Pairing a minibinder with the edge of a kinase sheet

An exposed β-strand beside a helix poses a mixed problem of recognition. The strand offers backbone hydrogen bonds at fixed spacing, nonpolar side chains lie between strand and helix, and charged groups line the rim. Such a site was presented by the target here, a putative anti-sigma regulatory factor and serine/threonine protein kinase from Desulfovibrionaceae. All structures and binding outcomes were computed from models, not measured.

Target sequence: MLEFRLETLATAPAACRLAKAAVAILADSLADCEIVHDFDLALTEACANAVRHAYRPGAPGTLQIVLRLFPEEAVEALVIDHGQGPPEDFGSAPPPGPGEEGGRGLIIIERLMDRMRLVRENGTTILSIGKNVGPGHWIAGRSSTC

Starting minibinder, 65 residues: MTFFFEIIIYDENGEVEIVIYITLSDFPNKEEAREFAERIADRIKDAIEDKDISAEIFEIEDEEN

Predicted structure:
């Protein structure tokens, strides 16, 4: 198992670069460019959602991606923020309207992945995504051009 | 054996942009683990289109047992 914990500030430019860094790690290990592309789309959307909803504008906190590579078995990723917790809805902070972007982003991610789970606990939000990646889809320890 | 590395990516102003902690399990020795970490850092630099970024790699010693 290989693990990569990537961390940046939750701003839109930094989150984009974080997702690109995570995808570059996958491209080093996976021979299957379609799987890498699926994670690119999923991680980009997940990071954009975190930037949009975790912190107030002008006061970003930390955004993390945890990649776990299980050679010949699976790729797992966590997208983690430590937002101040969701605002108490005492002032009824306006959620996205029904059918708005937030809900559809998770649907897109779920369709790209074999597994998806969202957990929110103790001021921490974790989106867990994963995909089975069997033998033959991995670069076999020699450098590759993928 | 398990090895630990930290990769620090700096932006065009020389400020830290991304910190990456790497855990490499089942590596035969430190030299191969470090070569892997260096390759990862190079790939990340290439993937981030900004030509003014740089990277540093640090081996992290785990706490004593």
């Amino acid at each position: 198992m290989l693990e990569f914990r990537l961390e940046t500030l939750a701003t839109a430019p930094a989150a984009c670069r974080l997702a690109k860094a995570a995808v570059a790690i996958l491209a080093d290990s996976l021979a299957d460019c379609e799987i890498v592309h699926d994670f690119d789309l999923a991680l980009t959307e997940a990071c954009a959602n975190a930037v949009r909803h975790a912190y107030r504008p002008g006061a970003p906190g930390t955004l993390q991606i945890v990649l776990r590579l299980f050679p010949e078995e699976a790729v797992e990723a966590l997208v983690i923020d430590h937002g101040q917790g969701p605002p108490e809805d005492f002032g009824s902070a306006p959620p996205p309207g029904p059918g708005e972007e937030g809900g559809r982003g998770l649907i897109i991610i779920e369709r790209l992945m074999d597994r998806m789970r969202l957990v929110r606990e103790n001021g921490t939000t974790i989106l867990s995504i994963g995909k089975n990646v069997g033998p033959g889809h991995w670069i076999a320890g020699r450098s590759s051009t993928c | 054996m398990t090895f630990f590395f930290e990769i620090i990516i700096y932006d065009e102003n020389g400020e830290v942009e991304i910190v990456i902690y790497i855990t490499l399990s089942d590596f035969p020795n430190k030299e191969e683990a470090r070569e892997f970490a260096e390759r990862i850092a190079d790939r990340i630099k290439d993937a981030i289109e900004d030509k003014d970024i740089s990277a540093e790699i640090f081996e992290i010693e785990d706490e004593e047992n």

The binder's second strand ran along the target's first, with binder V19, Y21 and T23 making backbone hydrogen bonds to target E7, R5 and E3. Binder I18, I20 and I22, together with F36, I40 and I44 from its helix, covered the nonpolar surface. At the rim, binder E17 and D50 formed salt bridges with target R17, and binder R39 and R43 with target D28. Each trial changed the incumbent, the best design so far, and was compared with it.

In trial 1, the binder carrying V19E, F36W and I40L was predicted to attach far less firmly. Binder E19 kept its backbone bond but brought a negative charge close to target E7. In the binder's helix, W36 lost touch with target L2, L40 traded target D28 for F4, and R39 lost its salt bridge to target D28. Repulsion and disturbed packing may both have contributed. The starting design remained the incumbent.

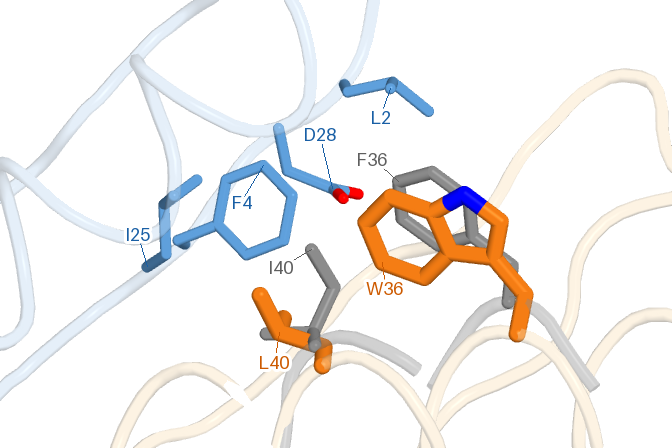
I40L and F36W near target L2, F4, I25 and D28, with old side chains gray, new ones orange and target residues blue. Only one of the repeated predictions is pictured each time, with dashes for its possible hydrogen bonds; the text follows the consensus of the predictions, so the two can differ.

Versus the incumbent, Y21D, S25E and F36Y in trial 2 were predicted to bind better. Binder E25 kept the hydrogen bond that serine had made to the backbone of target M1, added a bond between the two backbones, and rested against that methionine. Binder L24 also met target L2, while Y36 preserved the phenylalanine's contacts. The longer strand pairing plausibly outweighed the loss of binder Y21's packing against target R5 and of binder D50's salt bridge, although no change was isolated. All three were carried forward.

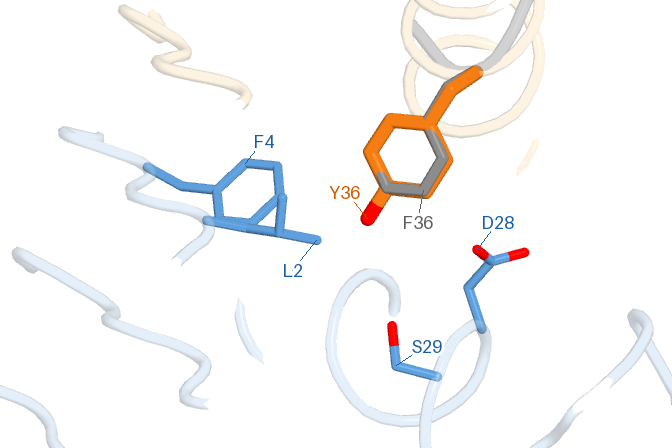
F36Y with target L2, F4, D28 and S29.

Introducing K51D in trial 3 left the predicted affinity about the same. Neither side chain at this binder loop position held a lasting contact with the target, which may explain why reversing the charge mattered so little. The change was not kept.

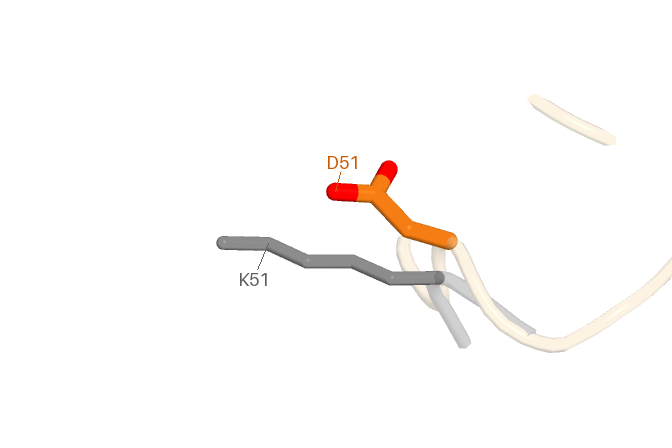
K51D, with no target residue near enough to be drawn.

In trial 4, D21W, I22K and R39E weakened the predicted affinity and were discarded. Binder W21 lay against target R5, and binder K22 spread over target L2, E3 and F4, but the backbone pairing of binder T23 and E25 was lost. Lysine brought a charge to a largely nonpolar patch, while binder E39 faced target D28 with like charge in place of a salt bridge. The added contacts apparently could not repay these costs.

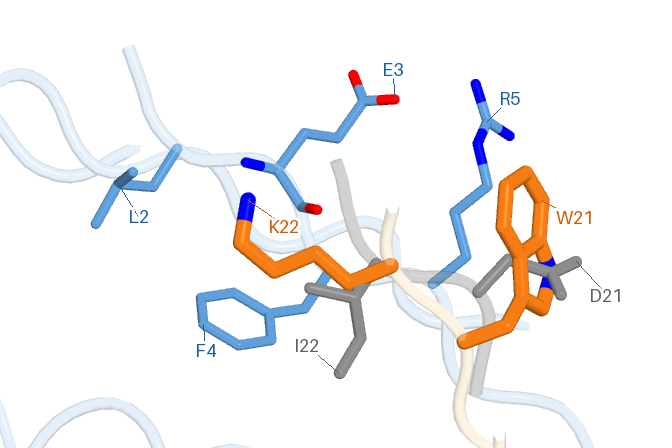
D21W and I22K with target L2, E3, F4 and R5.

Trial 5, V19I, roughly matched the incumbent in predicted binding and was not adopted. This binder strand position held target E7 through the backbone, a bond that either β-branched residue could supply.

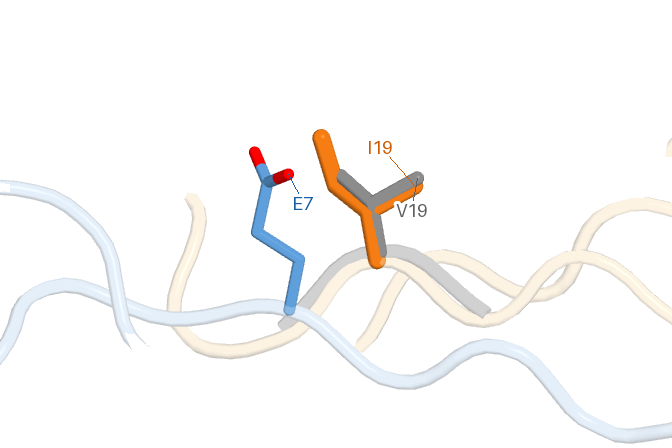
V19I beside target E7.

Carrying E17L in trial 6, the binder was predicted to attach more firmly. At this end of the binder strand, leucine kept the backbone hydrogen bond to target T8 and still lay against target R17. The glutamate's salt bridge disappeared, but binder D50 recovered its own with that arginine. Arginine has a hydrocarbon stem as well as a charged tip, so a leucine and an aspartate may have suited it better than two competing acids. This design became the incumbent.

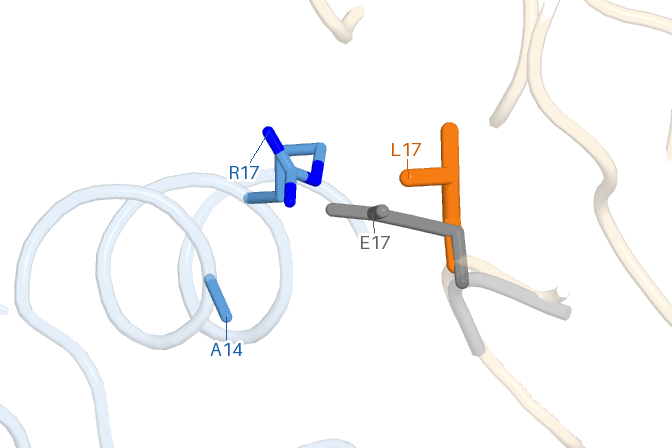
E17L with target A14 and R17.

Against the new incumbent, D21Q, E25I and D50W in trial 7 were predicted to bind worse. Binder Q21 and I25 preserved the strand pairing, but isoleucine could not make glutamate's additional hydrogen bond to target M1. Binder W50 touched target R17 without a salt bridge, and binder L17 lost contact with that arginine. Lost polar interactions at both ends of the site offered a likely explanation, and the set was dropped.

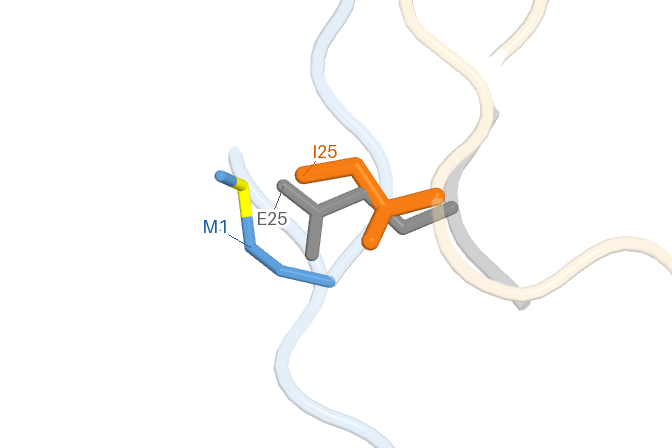
E25I beside target M1.

Introducing I18P, I48L and E49D in trial 8 greatly decreased the predicted affinity. Binder I18 had packed against target R17 and L18, whereas proline only grazed target E7 and L18. Binder L48 kept its contact with target R17, and D49 gave up only a marginal one. Hydrogen bonds to target T8 and M1 vanished, as did binder D50's salt bridge. Proline fits poorly in a regular strand and was the likeliest cause, though it was not tested alone. None of the changes was kept.

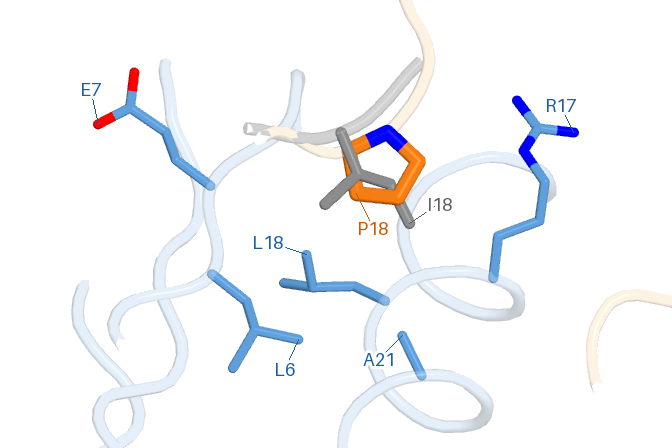
I18P among target L6, E7, R17, L18 and A21.

In trial 9, E12P left the predicted affinity essentially as it was and was set aside. This proline fell in a binder loop where neither it nor the glutamate engaged the target, presumably sparing the paired strand.

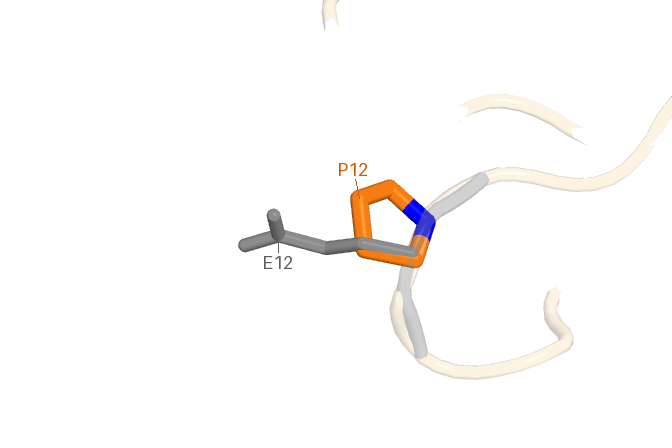
E12P, with no target residue within drawing distance.

Trial 10, combining I20P, E25T and R39A, fell far below the incumbent in predicted binding. Binder P20 still touched target L6, but its neighbor V19 lost the backbone bond to target E7. Binder T25 retained a hydrogen bond to target M1 without the backbone pairing or packing, and binder A39 no longer reached target D28. Strand and helix both seemed to have loosened, and the set was rejected.

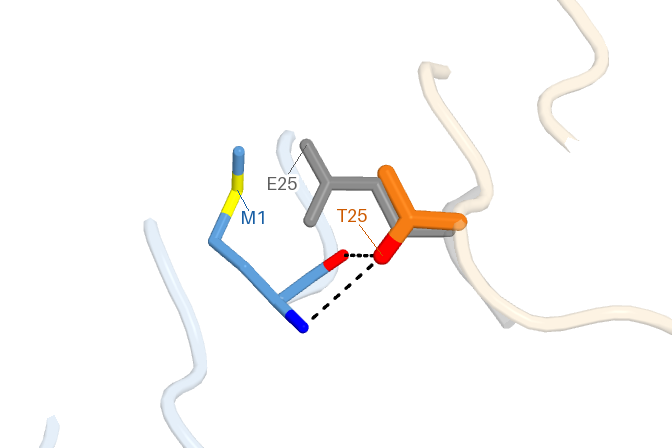
E25T beside target M1.

With V19H, E25Y and I48W in trial 11, the binder was expected to attach less firmly. In the binder loop, W48 gained a hydrogen bond to the backbone of target R17 and a contact with target A21, but binder L17 and I18 both left that arginine, perhaps crowded out by the large ring. Binder H19 kept its backbone bond, while Y25 lacked the additional bond to target M1. The incumbent stood.

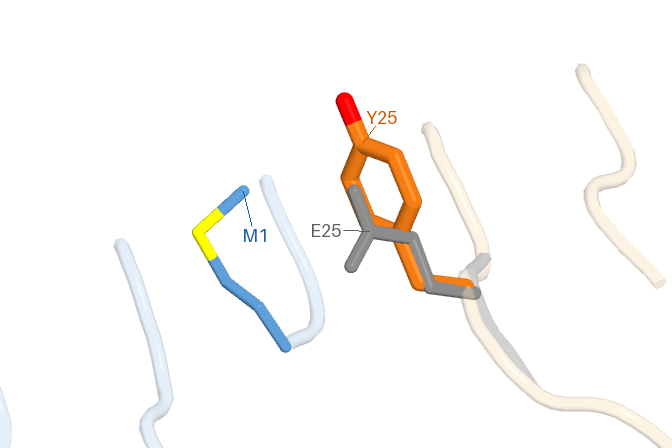
E25Y beside target M1.

Compared with the incumbent, I8V, V19I and I22L in trial 12 were predicted to bind about equally well. Binder position 8 had no stable target contact, I19 kept the backbone pairing, and L22 covered target F4 as isoleucine had. Binder I20 also reached target F4, without evident benefit. These conservative changes were not retained.

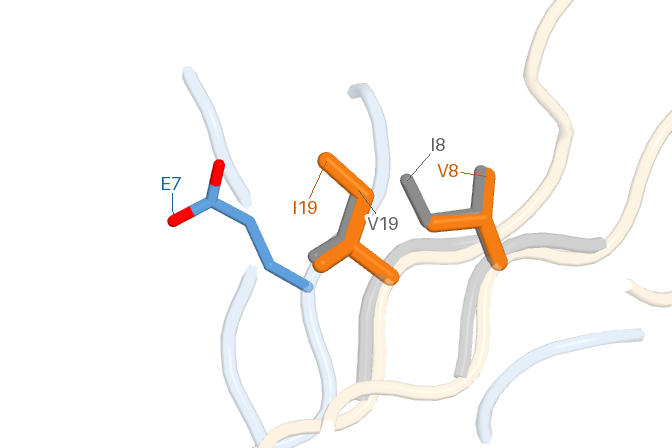
V19I and I8V, shown with target E7.

Introducing I44V in trial 13 made little difference to the computed affinity. The smaller side chain on the binder helix still met target A21 and I25, suggesting that the missing carbon was dispensable. Isoleucine stayed.

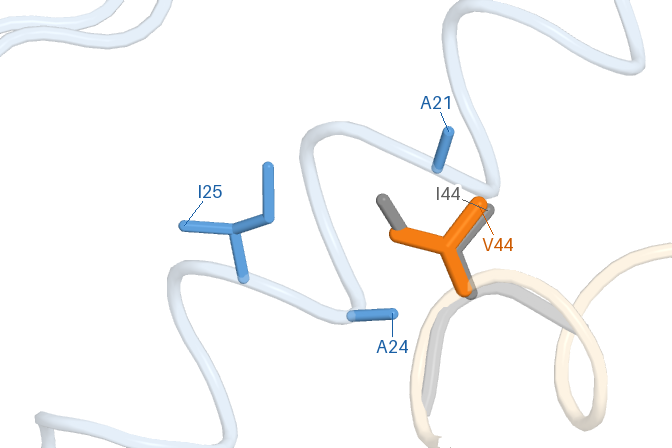
I44V with target A21, A24 and I25.

In trial 14, V19I, now alone in the design bearing L17, again left the predicted affinity much as it was. The backbone bond to target E7 persisted, nothing was gained, and valine remained.

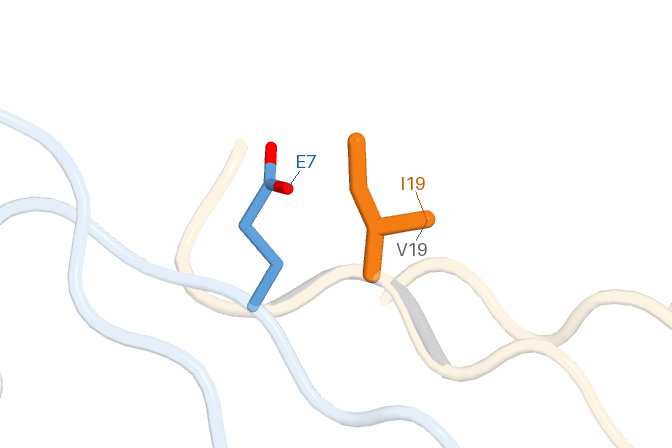
V19I next to target E7.

Trial 15, comprising E25M, R39E and I44Y, greatly underperformed the incumbent in predicted binding. Binder M25 touched target M1 but made no hydrogen bonds to it. Along the binder helix, E39 and I40 lost target D28, and Y44 kept target A21 but lost target I25. An acid near an acid and a bulky ring in a small space may have displaced the helix while the strand end frayed. The changes were discarded.

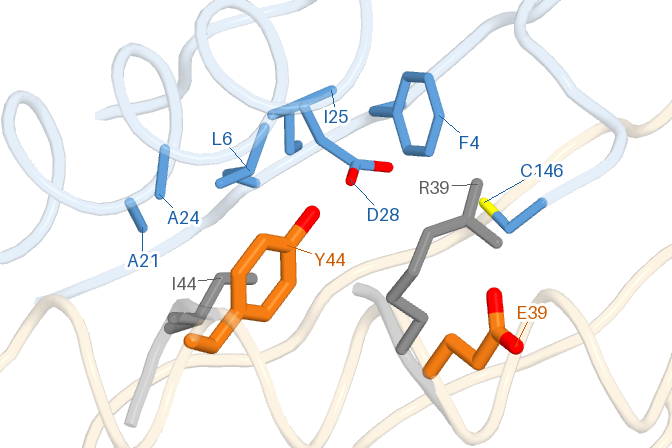
I44Y and R39E with target residues including F4, L6, A21, I25 and D28.

Carrying F27N, R43I and I44D in trial 16, the binder was predicted to hold less firmly. Binder N27 lost a faint contact with target L2, and binder I43 touched target A24 and D28 without a salt bridge. Binder D44 placed a carboxylate against nonpolar target A21 and I25, probably at a cost in lost hydration. Farther away, binder L17's packing and D50's salt bridge to target R17 also lapsed. The incumbent was kept.

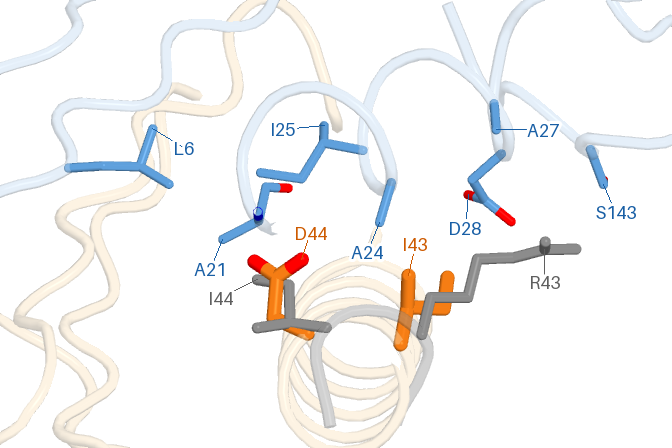
R43I and I44D with target residues including A21, A24, I25 and D28.

Versus the incumbent, R43I alone in trial 17 was predicted to bind about as well. Isoleucine gave up the salt bridge but lay against target I25 and D28, while binder I40 lost contact with that aspartate. The change was not adopted, but its tolerance pointed to I44D, F27N or the combination as the source of the preceding loss.

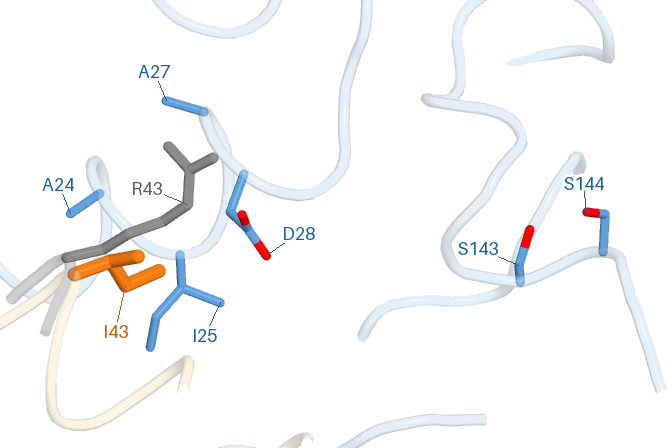
R43I with target residues including A24, I25, A27 and D28.

Introducing A47D in trial 18 left the modelled affinity about unchanged. Near the end of the binder helix, aspartate rested against target A24, which alanine had only brushed. Binder R43 shifted from target D28 to A24 and A27, so its salt bridge was again lost without a clear net penalty. Alanine was retained.

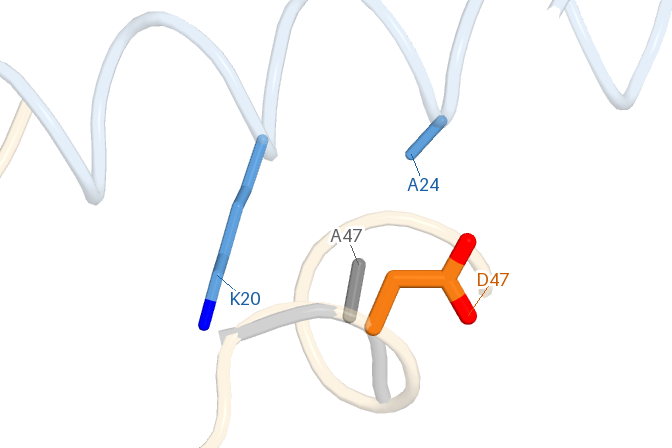
A47D with target K20 and A24.

In trial 19, V19R had no clear effect on the predicted affinity and was not kept. Binder R19 preserved the backbone bond and added a salt bridge to target E7. An exposed ion pair often barely repays the cost of shedding water and ordering a long side chain, which may have been the case here.

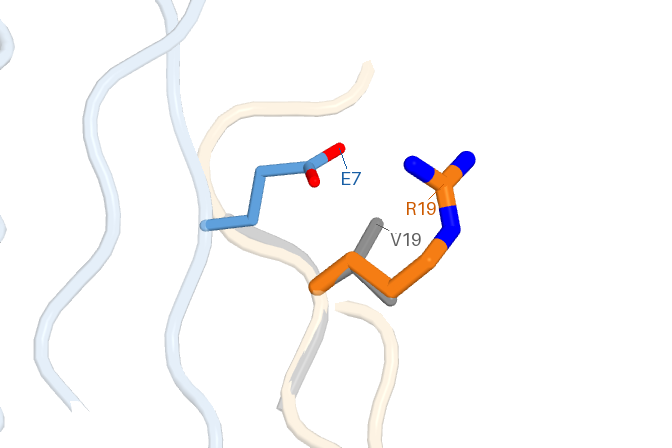
V19R beside target E7.

The best design overall came from trial 6. It carried E17L, Y21D, S25E and F36Y, had a confidently modelled interface, and was predicted to bind better than the start.

Final sequence: MTFFFEIIIYDENGEVLIVIDITLEDFPNKEEAREYAERIADRIKDAIEDKDISAEIFEIEDEEN

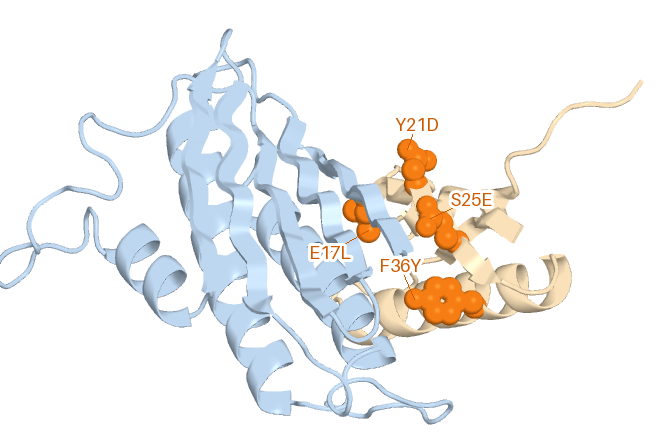
The final complex, with the target pale blue, the binder pale orange and the side chains changed by E17L, Y21D, S25E and F36Y as orange spheres.

The predictions favored an unbroken binder strand from position 17 to 25, hydrogen-bonded along the target from T8 to M1. Binder positions 19, 21 and 23 worked mainly through the backbone, and position 19 accepted valine, isoleucine or arginine. Of the residues tried at binder position 25, only glutamate combined backbone pairing, packing and an additional hydrogen bond with target M1, although its contribution was never isolated. The nonpolar surface was served by aliphatic side chains at binder positions 18, 20, 22, 24, 40 and 44, with tyrosine at 36.

At the rim, the predictions favored leucine over glutamate at binder position 17, with binder I48 also against target R17 and binder D50 supplying the opposite charge. Of the binder arginines facing target D28, R39 appeared the more important, since every design that lost its salt bridge fared worse, whereas R43 was replaceable. The features to avoid, all inferred from combined changes, were proline in the paired strand, acids facing target E7 or D28, charges at binder positions 22 and 44, and large rings at binder positions 44 and 48.